Mutational analysis of a nanobody against a STAS domain-containing protein

The target was a STAS domain-containing protein from Streptosporangiaceae.

Target sequence: MTLRHDSASEPDDATAADVTDAILYADRQLRLTYRPRPGAALIQLIGEVDSTNRPALAETLTRAGHDGDLLLIDLRHLCFVDAGGMRLLAQLCQAGTARVVNVPPYLRRLAELLDLPLCDGAPVVPTAAPIDAPDAG

Starting nanobody, numbered sequentially along the chain: QVQLQESGGGLVQPGGSLRLSCIASGRISDNFLMGWFRQVPGKERTFVSGILWGSGSPYYVNSVKGRFTISRDRAKNTVYLQMNSLKPEDTAVYYCAAVDLYTDDDYWGQGTQVTVSS

Folding the sequences together gives this model.
């Protein structure tokens, strides 16, 4: 584990956040980092999610949640996510296996437009509308 | 400053097709989601489809996914919505929009009527 100078207040970009955290997945445009928490796993999504890496993202998050830990998915440094990636996140939240934190403004706007609930600490509640369903991708 | 002009609406039978166009005047930032909202009388305007201007990544609500296709032509400053397999519930005024995903600065066209009726 690499020693950090200031873990609580360090300004993060896609590369700085990875110095002290374990890497669960990495490709040319996306990195997932891991930090253990009591009863939970804090996972940062850093970079971009699209169709080229969405299956690997899904597999990685499923594996990270295998032991019953709540996934706390940190979106602060997620620069882009396509509709399929947003649906993946919403499905994990709906299932009660994940919660998202630090949702960036662009993503909050997209989620509102798609009527796609992101569960940023909210309890797991079915969001079925009798007439409409959110577009996830 | 962005000004938007829609075209392509009209009357079509169920199962038919229409193609909406929206020409933007002015600079379109890569951060804009360009696309379409629709409004049925007595209800709020709702999102239909959008495309990120920079990346070209498309977004659709579930009720139109697989039937509608959004695209853009950056050289013409134009976004298109191909609407296939139209249903009566698609009847609405369709508004072109340029939505700034990082601010509250949204721009709107005047709307074009789409009517799906036998």
């Amino acid at each position: 584990m690499t020693l950090r100078h200031d873990s609580a207040s360090e300004p993060d970009d896609a590369t700085a956040a990875d110095v002290t955290d374990a890497i669960l997945y990495a490709d040319r445009q996306l990195r997932l980092t891991y930090r253990p928490r009591p009863g939970a796993a804090l996972i940062q999504l850093i970079g971009e999610v699209d169709s080229t890496n969405r299956p690997a993202l899904a597999e990685t998050l499923t594996r990270a949640g295998h032991d019953g830990d709540l996934l706390l998915i940190d979106l602060r440094h997620l620069c882009f996510v396509d509709a399929g990636g947003m649906r993946l996140l919403a499905q994990l939240c709906q299932a009660g296996t994940a919660r998202v934190v630090n949702v960036p403004p662009y993503l909050r706007r997209l989620a509102e437009l798609l009527d796609l609930p992101l569960c940023d600490g909210a309890p797991v509640v079915p969001t079925a509308a009798p007439i409409d369903a959110p577009d996830a991708g | 400053q962005v000004q938007l002009q829609e075209s392509g609406g009209g009357l079509v039978q169920p199962g038919g097709s229409l193609r909406l166009s929206c020409i933007a005047s002015g600079r379109i930032s890569d951060n804009f989601l360009m696309g379409w909202f629709r409004q049925v009388p007595g209800k709020e305007r709702t999102f239909v489809s959008g495309i990120l201007w920079g990346s070209g990544s498309p977004y659709y609500v579930n009720s139109v996914k697989g039937r509608f296709t959004i695209s853009r032509d950056r050289a013409k400053n134009t976004v298109y919505l191909q609407m296939n397999s139209l249903k009566p519930e698609d009847t609405a005024v369709y508004y072109c929009a340029a939505v700034d995903l990082y601010t509250d600065d949204d721009y709107w066209g005047q709307g074009t009527q789409v009517t799906v009726s036998s």

All structures and effects reported here were predicted by a structural model and have not been verified by experiment.

The first step changed the binder's serine 57 to alanine and aspartate 104 to arginine, and the variant was predicted to gain affinity. In CDR2, Ala57 packed against the target's Phe80, as serine had. In CDR3, Asp104 had only grazed the target's Arg109, whereas Arg104 formed a salt bridge with the target's Glu112, despite lying near the like charge of Arg109. The binder's Tyr60 backbone and Asn62 also gained hydrogen bonds to the target's Arg87. The new polar contacts plausibly helped, although neither mutation was tested alone. This variant became the parent sequence.

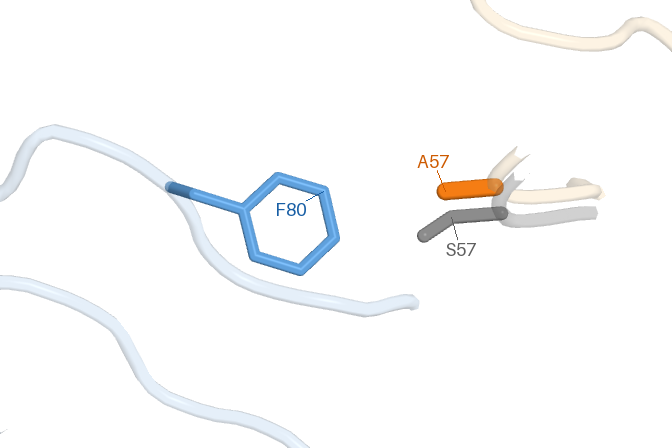
Serine 57 to alanine beside the target's Phe80, with the old side chain in gray, the new one in orange and target residues in blue. Dashes in these pictures mark polar contacts in a single prediction; some don't hold up in repeat predictions, and the text doesn't count them.

After mutation of serine 55 to valine in CDR2, the binder was expected to hold the target far more loosely than the parent sequence did. Ser55 had only brushed the target's Phe80, and the variant could not be placed reliably on the target. Valine would ordinarily suit an aromatic neighbor, so the contacts did not explain the loss. The mutation was discarded.

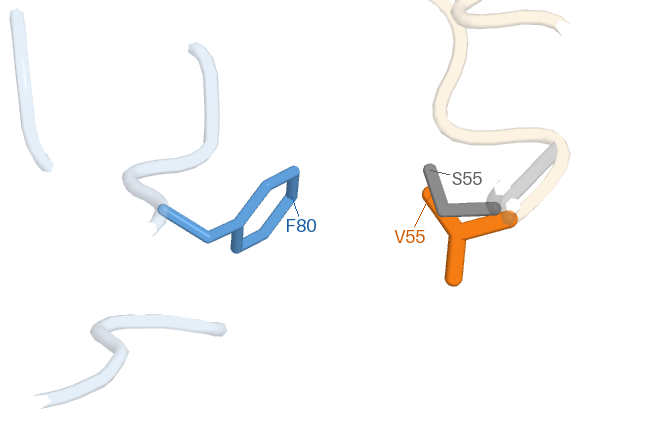
Serine 55 to valine near the target's Phe80, overlaid on the parent pose.

For tyrosine 102 to proline in CDR3, predicted affinity was greatly improved. Both residues packed against the target's Tyr106. The binder's Arg104 gained packing against the target's Arg109, while its Leu33 lost packing with Leu110 and its Asn62 lost the hydrogen bond to Arg87. Proline restricts the backbone and may have held the loop in a shape suited to the target helix. The mutation was carried forward.

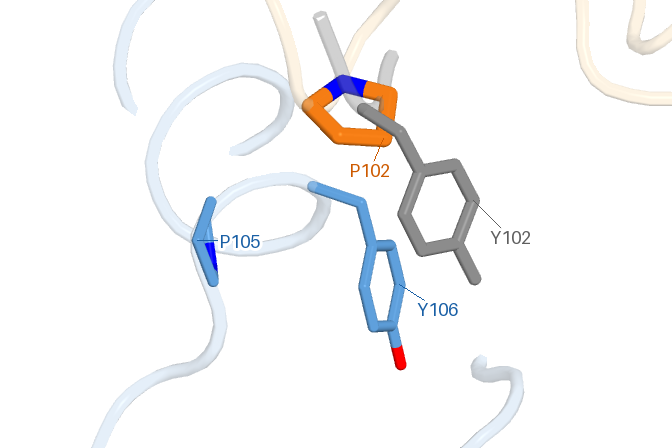
Tyrosine 102 to proline beside the target's Pro105 and Tyr106, with the earlier binder overlaid on the new pose.

Leucine 52 to tryptophan and proline 102 to arginine were evaluated together, and the result was a large predicted loss. The binder's Leu52 and Pro102 had rested on the target's Phe80 and Tyr106, respectively, but the variant had no dependable binding pose. Tryptophan may have crowded CDR2, or arginine may have loosened CDR3. Neither was kept.

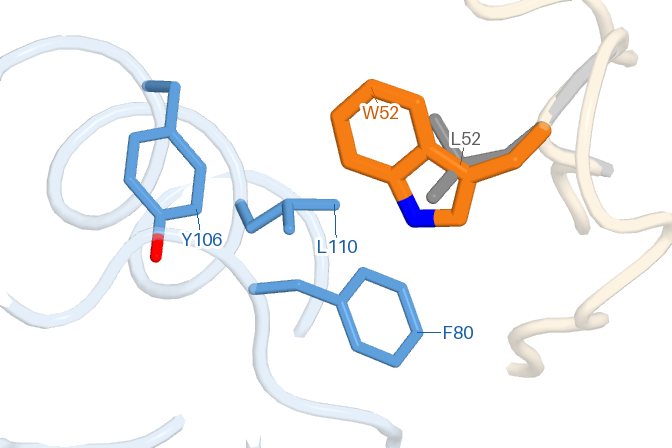
Leucine 52 to tryptophan near the target's Phe80, Tyr106 and Leu110, overlaid on the parent pose.

The variant combining leucine 52 to threonine with aspartate 106 to glutamate was predicted to lose much of its affinity. Its position on the target was uncertain, and it was set aside. Threonine offered less hydrophobic surface to the target's Phe80. Glutamate preserved the charge with which the binder's Asp106 had paired with the target's Arg109, but its extra length may have misaligned that salt bridge. Either change could have been responsible.

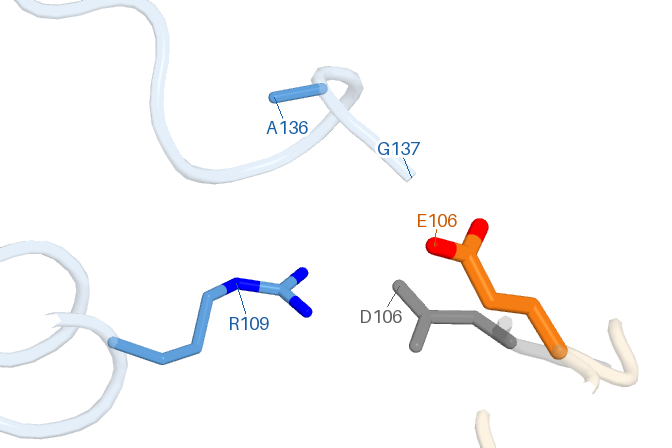
Aspartate 106 to glutamate near the target's Arg109, Ala136 and Gly137, overlaid on the parent pose.

After phenylalanine 32 to aspartate in CDR1 and serine 55 to valine in CDR2, the modelled binder held the target more tightly than the parent sequence did. Neither residue at position 32 made a steady target contact, while Val55 packed against the target's Phe80, which serine had merely grazed. Because the same valine had fared poorly earlier, its effect appeared to depend on context, perhaps on Asp32 or the intervening Pro102. Both mutations entered the parent sequence.

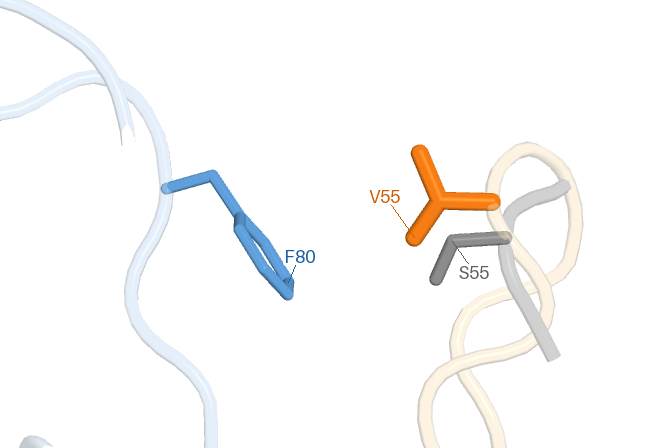
Serine 55 to valine beside the target's Phe80.

With valine 55 to methionine and tyrosine 59 to isoleucine, both in CDR2, predicted affinity was severely compromised. The binder's Tyr59 had hydrogen-bonded to the backbone of the target's Val81 and packed against Asp82, Ala83, Leu110 and Leu114. Isoleucine lacks both the hydroxyl and the broad ring, and methionine may have fitted the target's Phe80 less neatly than valine. No credible pose emerged to separate these possibilities, and the pair was rejected.

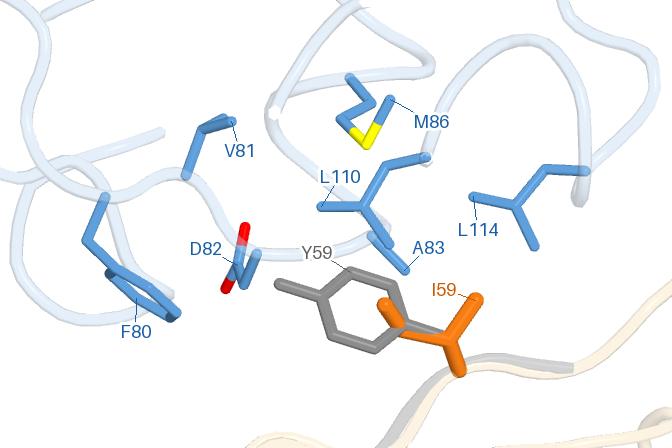
Tyrosine 59 to isoleucine among the target's Val81, Asp82, Ala83, Leu110 and Leu114, overlaid on the parent pose.

Evaluation of leucine 33 to glutamine in CDR1 returned a large predicted loss. Leu33 had only lightly touched the target's Leu110 and Leu113, yet the variant could not be docked with confidence. A polar amide may have been unwelcome beside these leucines, or Leu33 may have supported the binder's own loops. Leucine was retained.

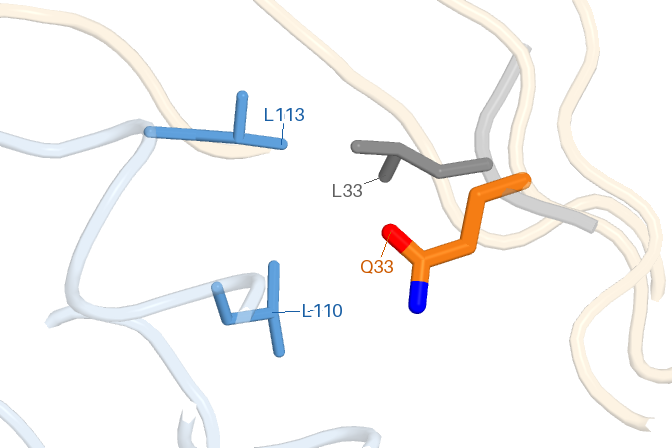
Leucine 33 to glutamine near the target's Leu110 and Leu113, overlaid on the parent pose.

The alanine 57 to leucine variant was expected to bind far more weakly. The binder's Ala57 had packed against the target's Phe80, whereas Leu57 lost that contact and only skimmed Val81 and Asp82. The site apparently had too little room for a larger side chain, even a hydrophobic one, and alanine stayed.

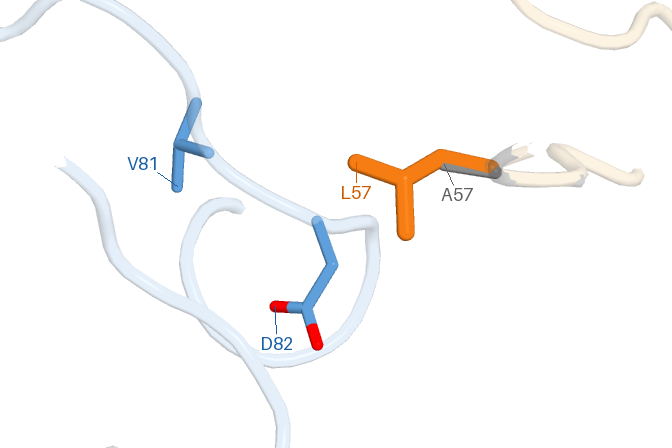
Alanine 57 to leucine near the target's Val81 and Asp82, with the earlier binder overlaid on the new pose.

After leucine 52 to glutamine and tyrosine 59 to phenylalanine, the binder was predicted to hold the target more loosely. Gln52 still packed against the target's Phe80. Phe59 kept the tyrosine's packing partners but, lacking a hydroxyl, lost the hydrogen bond to the target's Val81 backbone. The binder's Leu101 also lost its packing with the target's Leu110. The missing bond probably contributed, although glutamine could have shared the cost. The parent sequence was unchanged.

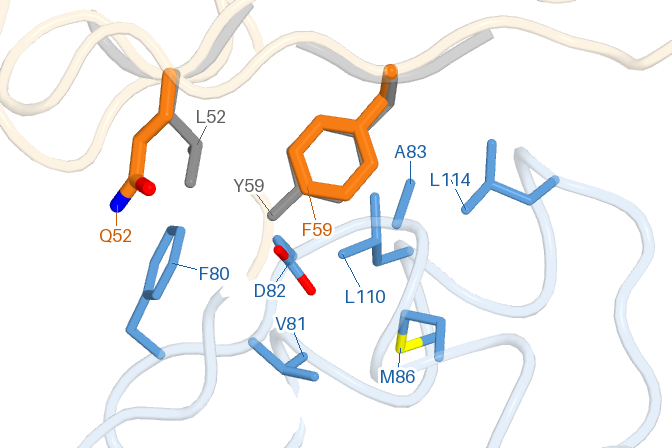
Tyrosine 59 to phenylalanine and leucine 52 to glutamine, with target residues including Phe80, Val81, Leu110 and Leu114.

For arginine 104 to tryptophan, computed affinity was heavily compromised. The binder's Arg104 had packed against the target's Arg109 and paired with Glu112, but the variant yielded no trustworthy pose. A bulky, neutral ring cannot form that salt bridge, which likely accounted for part of the loss. Arginine was kept.

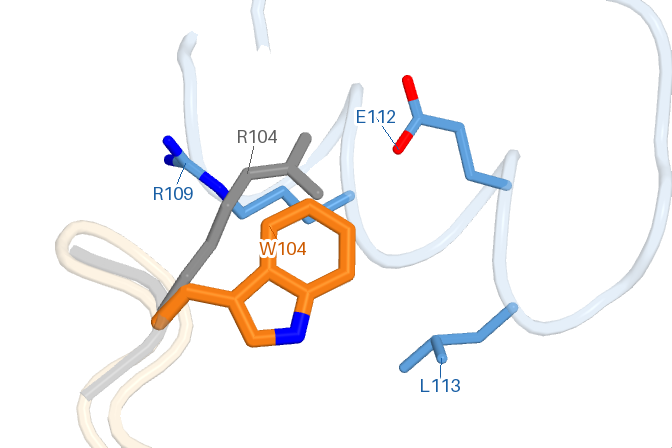
Arginine 104 to tryptophan near the target's Arg109, Glu112 and Leu113.

Leucine 101 to arginine and aspartate 106 to alanine, both in CDR3, were assessed together and gave a large predicted loss. The binder's Leu101 had packed against the target's Tyr106, Arg109 and Leu110. The pair introduced a positive charge near the target's Arg109 while removing its salt-bridge partner, so repulsion was a plausible cause. The binding mode was unresolved, and both mutations were dropped.

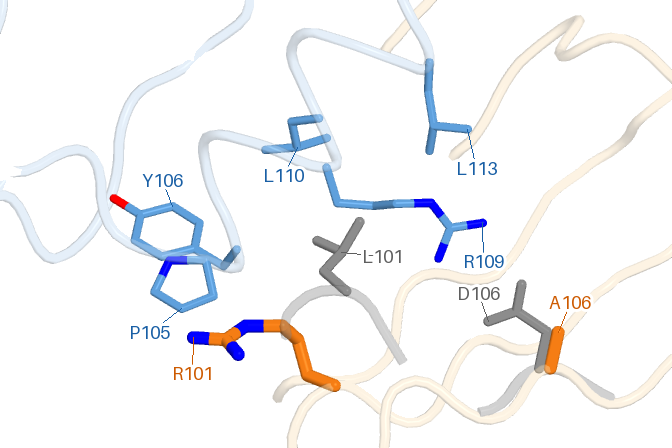
Leucine 101 to arginine and aspartate 106 to alanine near the target's Tyr106, Arg109 and Leu110, overlaid on the parent pose.

The variant carrying leucine 33 to phenylalanine and leucine 101 to glutamate was predicted to lose affinity sharply, and no reliable complex was obtained. Glutamate might have complemented the target's Arg109, but it put a charge where leucine had also packed against Tyr106 and Leu110. Phenylalanine added bulk near the target's Leu110 and Leu113. Either could have disturbed this hydrophobic patch, and neither was adopted.

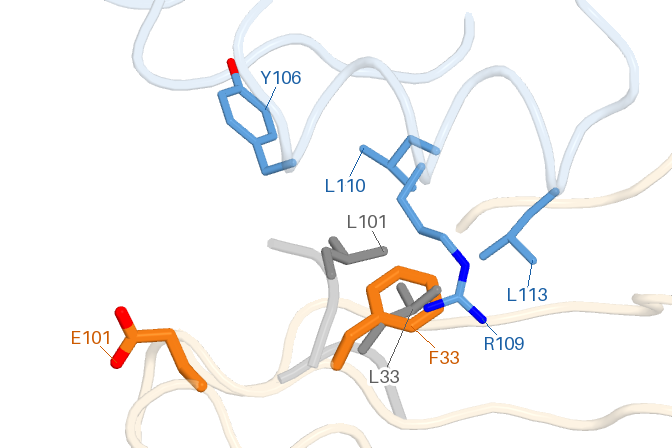
Leucine 101 to glutamate and leucine 33 to phenylalanine near the target's Tyr106, Arg109, Leu110 and Leu113, overlaid on the parent pose.

After alanine 57 to aspartate, the binder's expected hold on the target was far looser. Asp57 still packed against the target's Phe80, but the binder's Val55 no longer did. A carboxylate probably suited neither the aromatic ring nor the target's nearby Asp82. Alanine again remained.

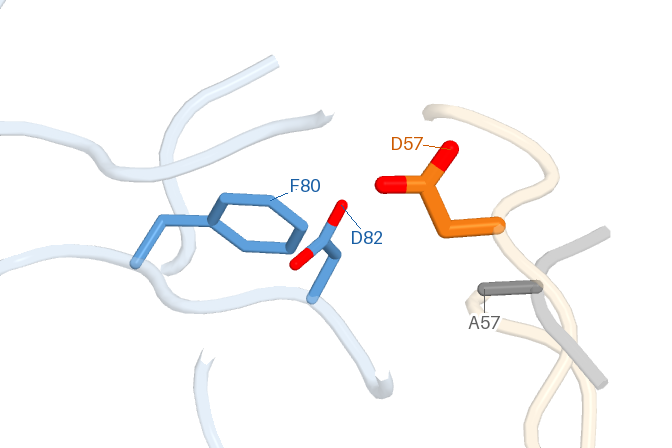
Alanine 57 to aspartate beside the target's Phe80 and Asp82.

With leucine 101 to valine and arginine 104 to leucine, predicted affinity was strongly reduced, and the variant's placement was uncertain. The shorter valine may have fallen short of the target's Tyr106 and Leu110, while leucine could not pair with the target's Glu112. The two effects could not be separated, and the pair was discarded.

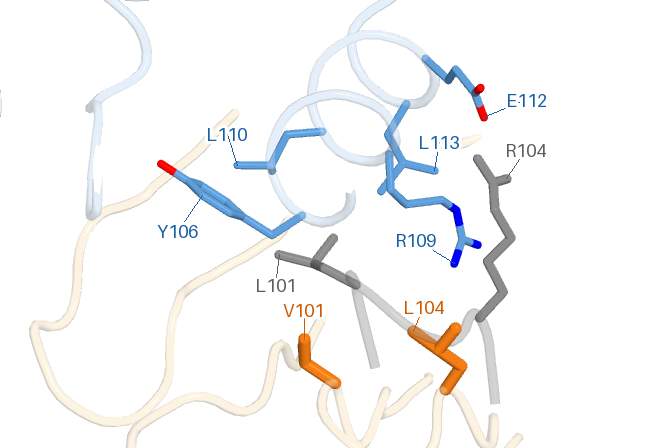
Leucine 101 to valine and arginine 104 to leucine near the target's Tyr106, Arg109, Leu110 and Glu112, overlaid on the parent pose.

Evaluation of arginine 104 to threonine gave a predicted loss. Thr104 only grazed the target's Arg109 and made no salt bridge with Glu112. The binder's Thr103 gained a backbone hydrogen bond to Arg109, but its Pro102 lost packing with the target's Tyr106. Relief of the like-charge pairing apparently did not offset the lost contacts, and the mutation was not kept.

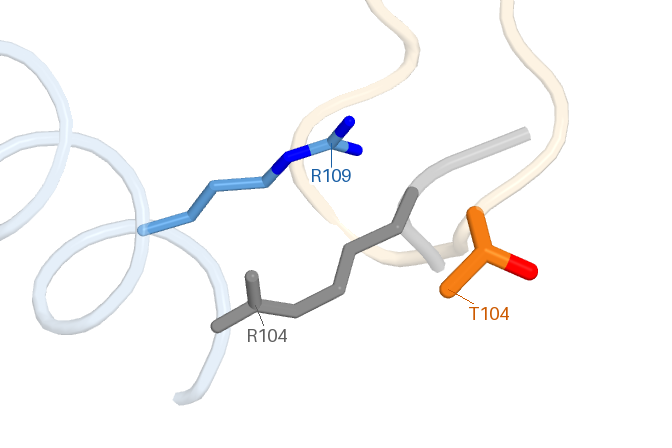
Arginine 104 to threonine near the target's Arg109, with the earlier binder overlaid on the new pose.

The best design overall came from the sixth step and carried Asp32, Val55, Ala57, Pro102 and Arg104. Its interface was modelled with confidence, and it was predicted to bind far better than the starting nanobody.

Final sequence: QVQLQESGGGLVQPGGSLRLSCIASGRISDNDLMGWFRQVPGKERTFVSGILWGVGAPYYVNSVKGRFTISRDRAKNTVYLQMNSLKPEDTAVYYCAAVDLPTRDDYWGQGTQVTVSS

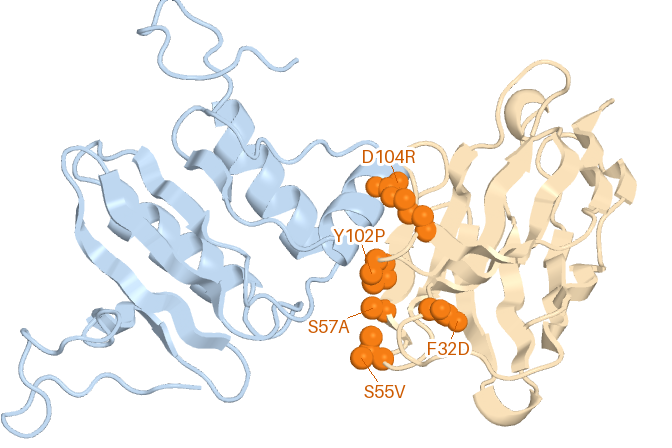
The final complex, with the target in pale blue, the binder in pale orange and side chains differing from the start as orange spheres.

The predictions favored a binder that surrounded the target's Phe80 with modest nonpolar side chains: Leu52, a small Ala57 and, in the right background, Val55. The binder's Tyr59 supplied both a ring for broad packing and a hydrogen bond to the target's Val81 backbone. In the framework, Phe37 and Phe47 covered the target's Leu113, with Phe47 also reaching Leu114, and the Tyr60 backbone bonded to Arg87, although these positions were not varied. In CDR3, the predictions favored hydrophobic Leu101 and rigid Pro102 against the target's Tyr106, a long positive Arg104 for Glu112, and a short negative Asp106 for Arg109. They disfavored bulk or negative charge at binder position 57, polar glutamine at 33 and neutral replacements at 104. Replacing Leu52, Tyr59, Leu101 or Asp106 also appeared unfavorable, although that evidence came only from paired mutations.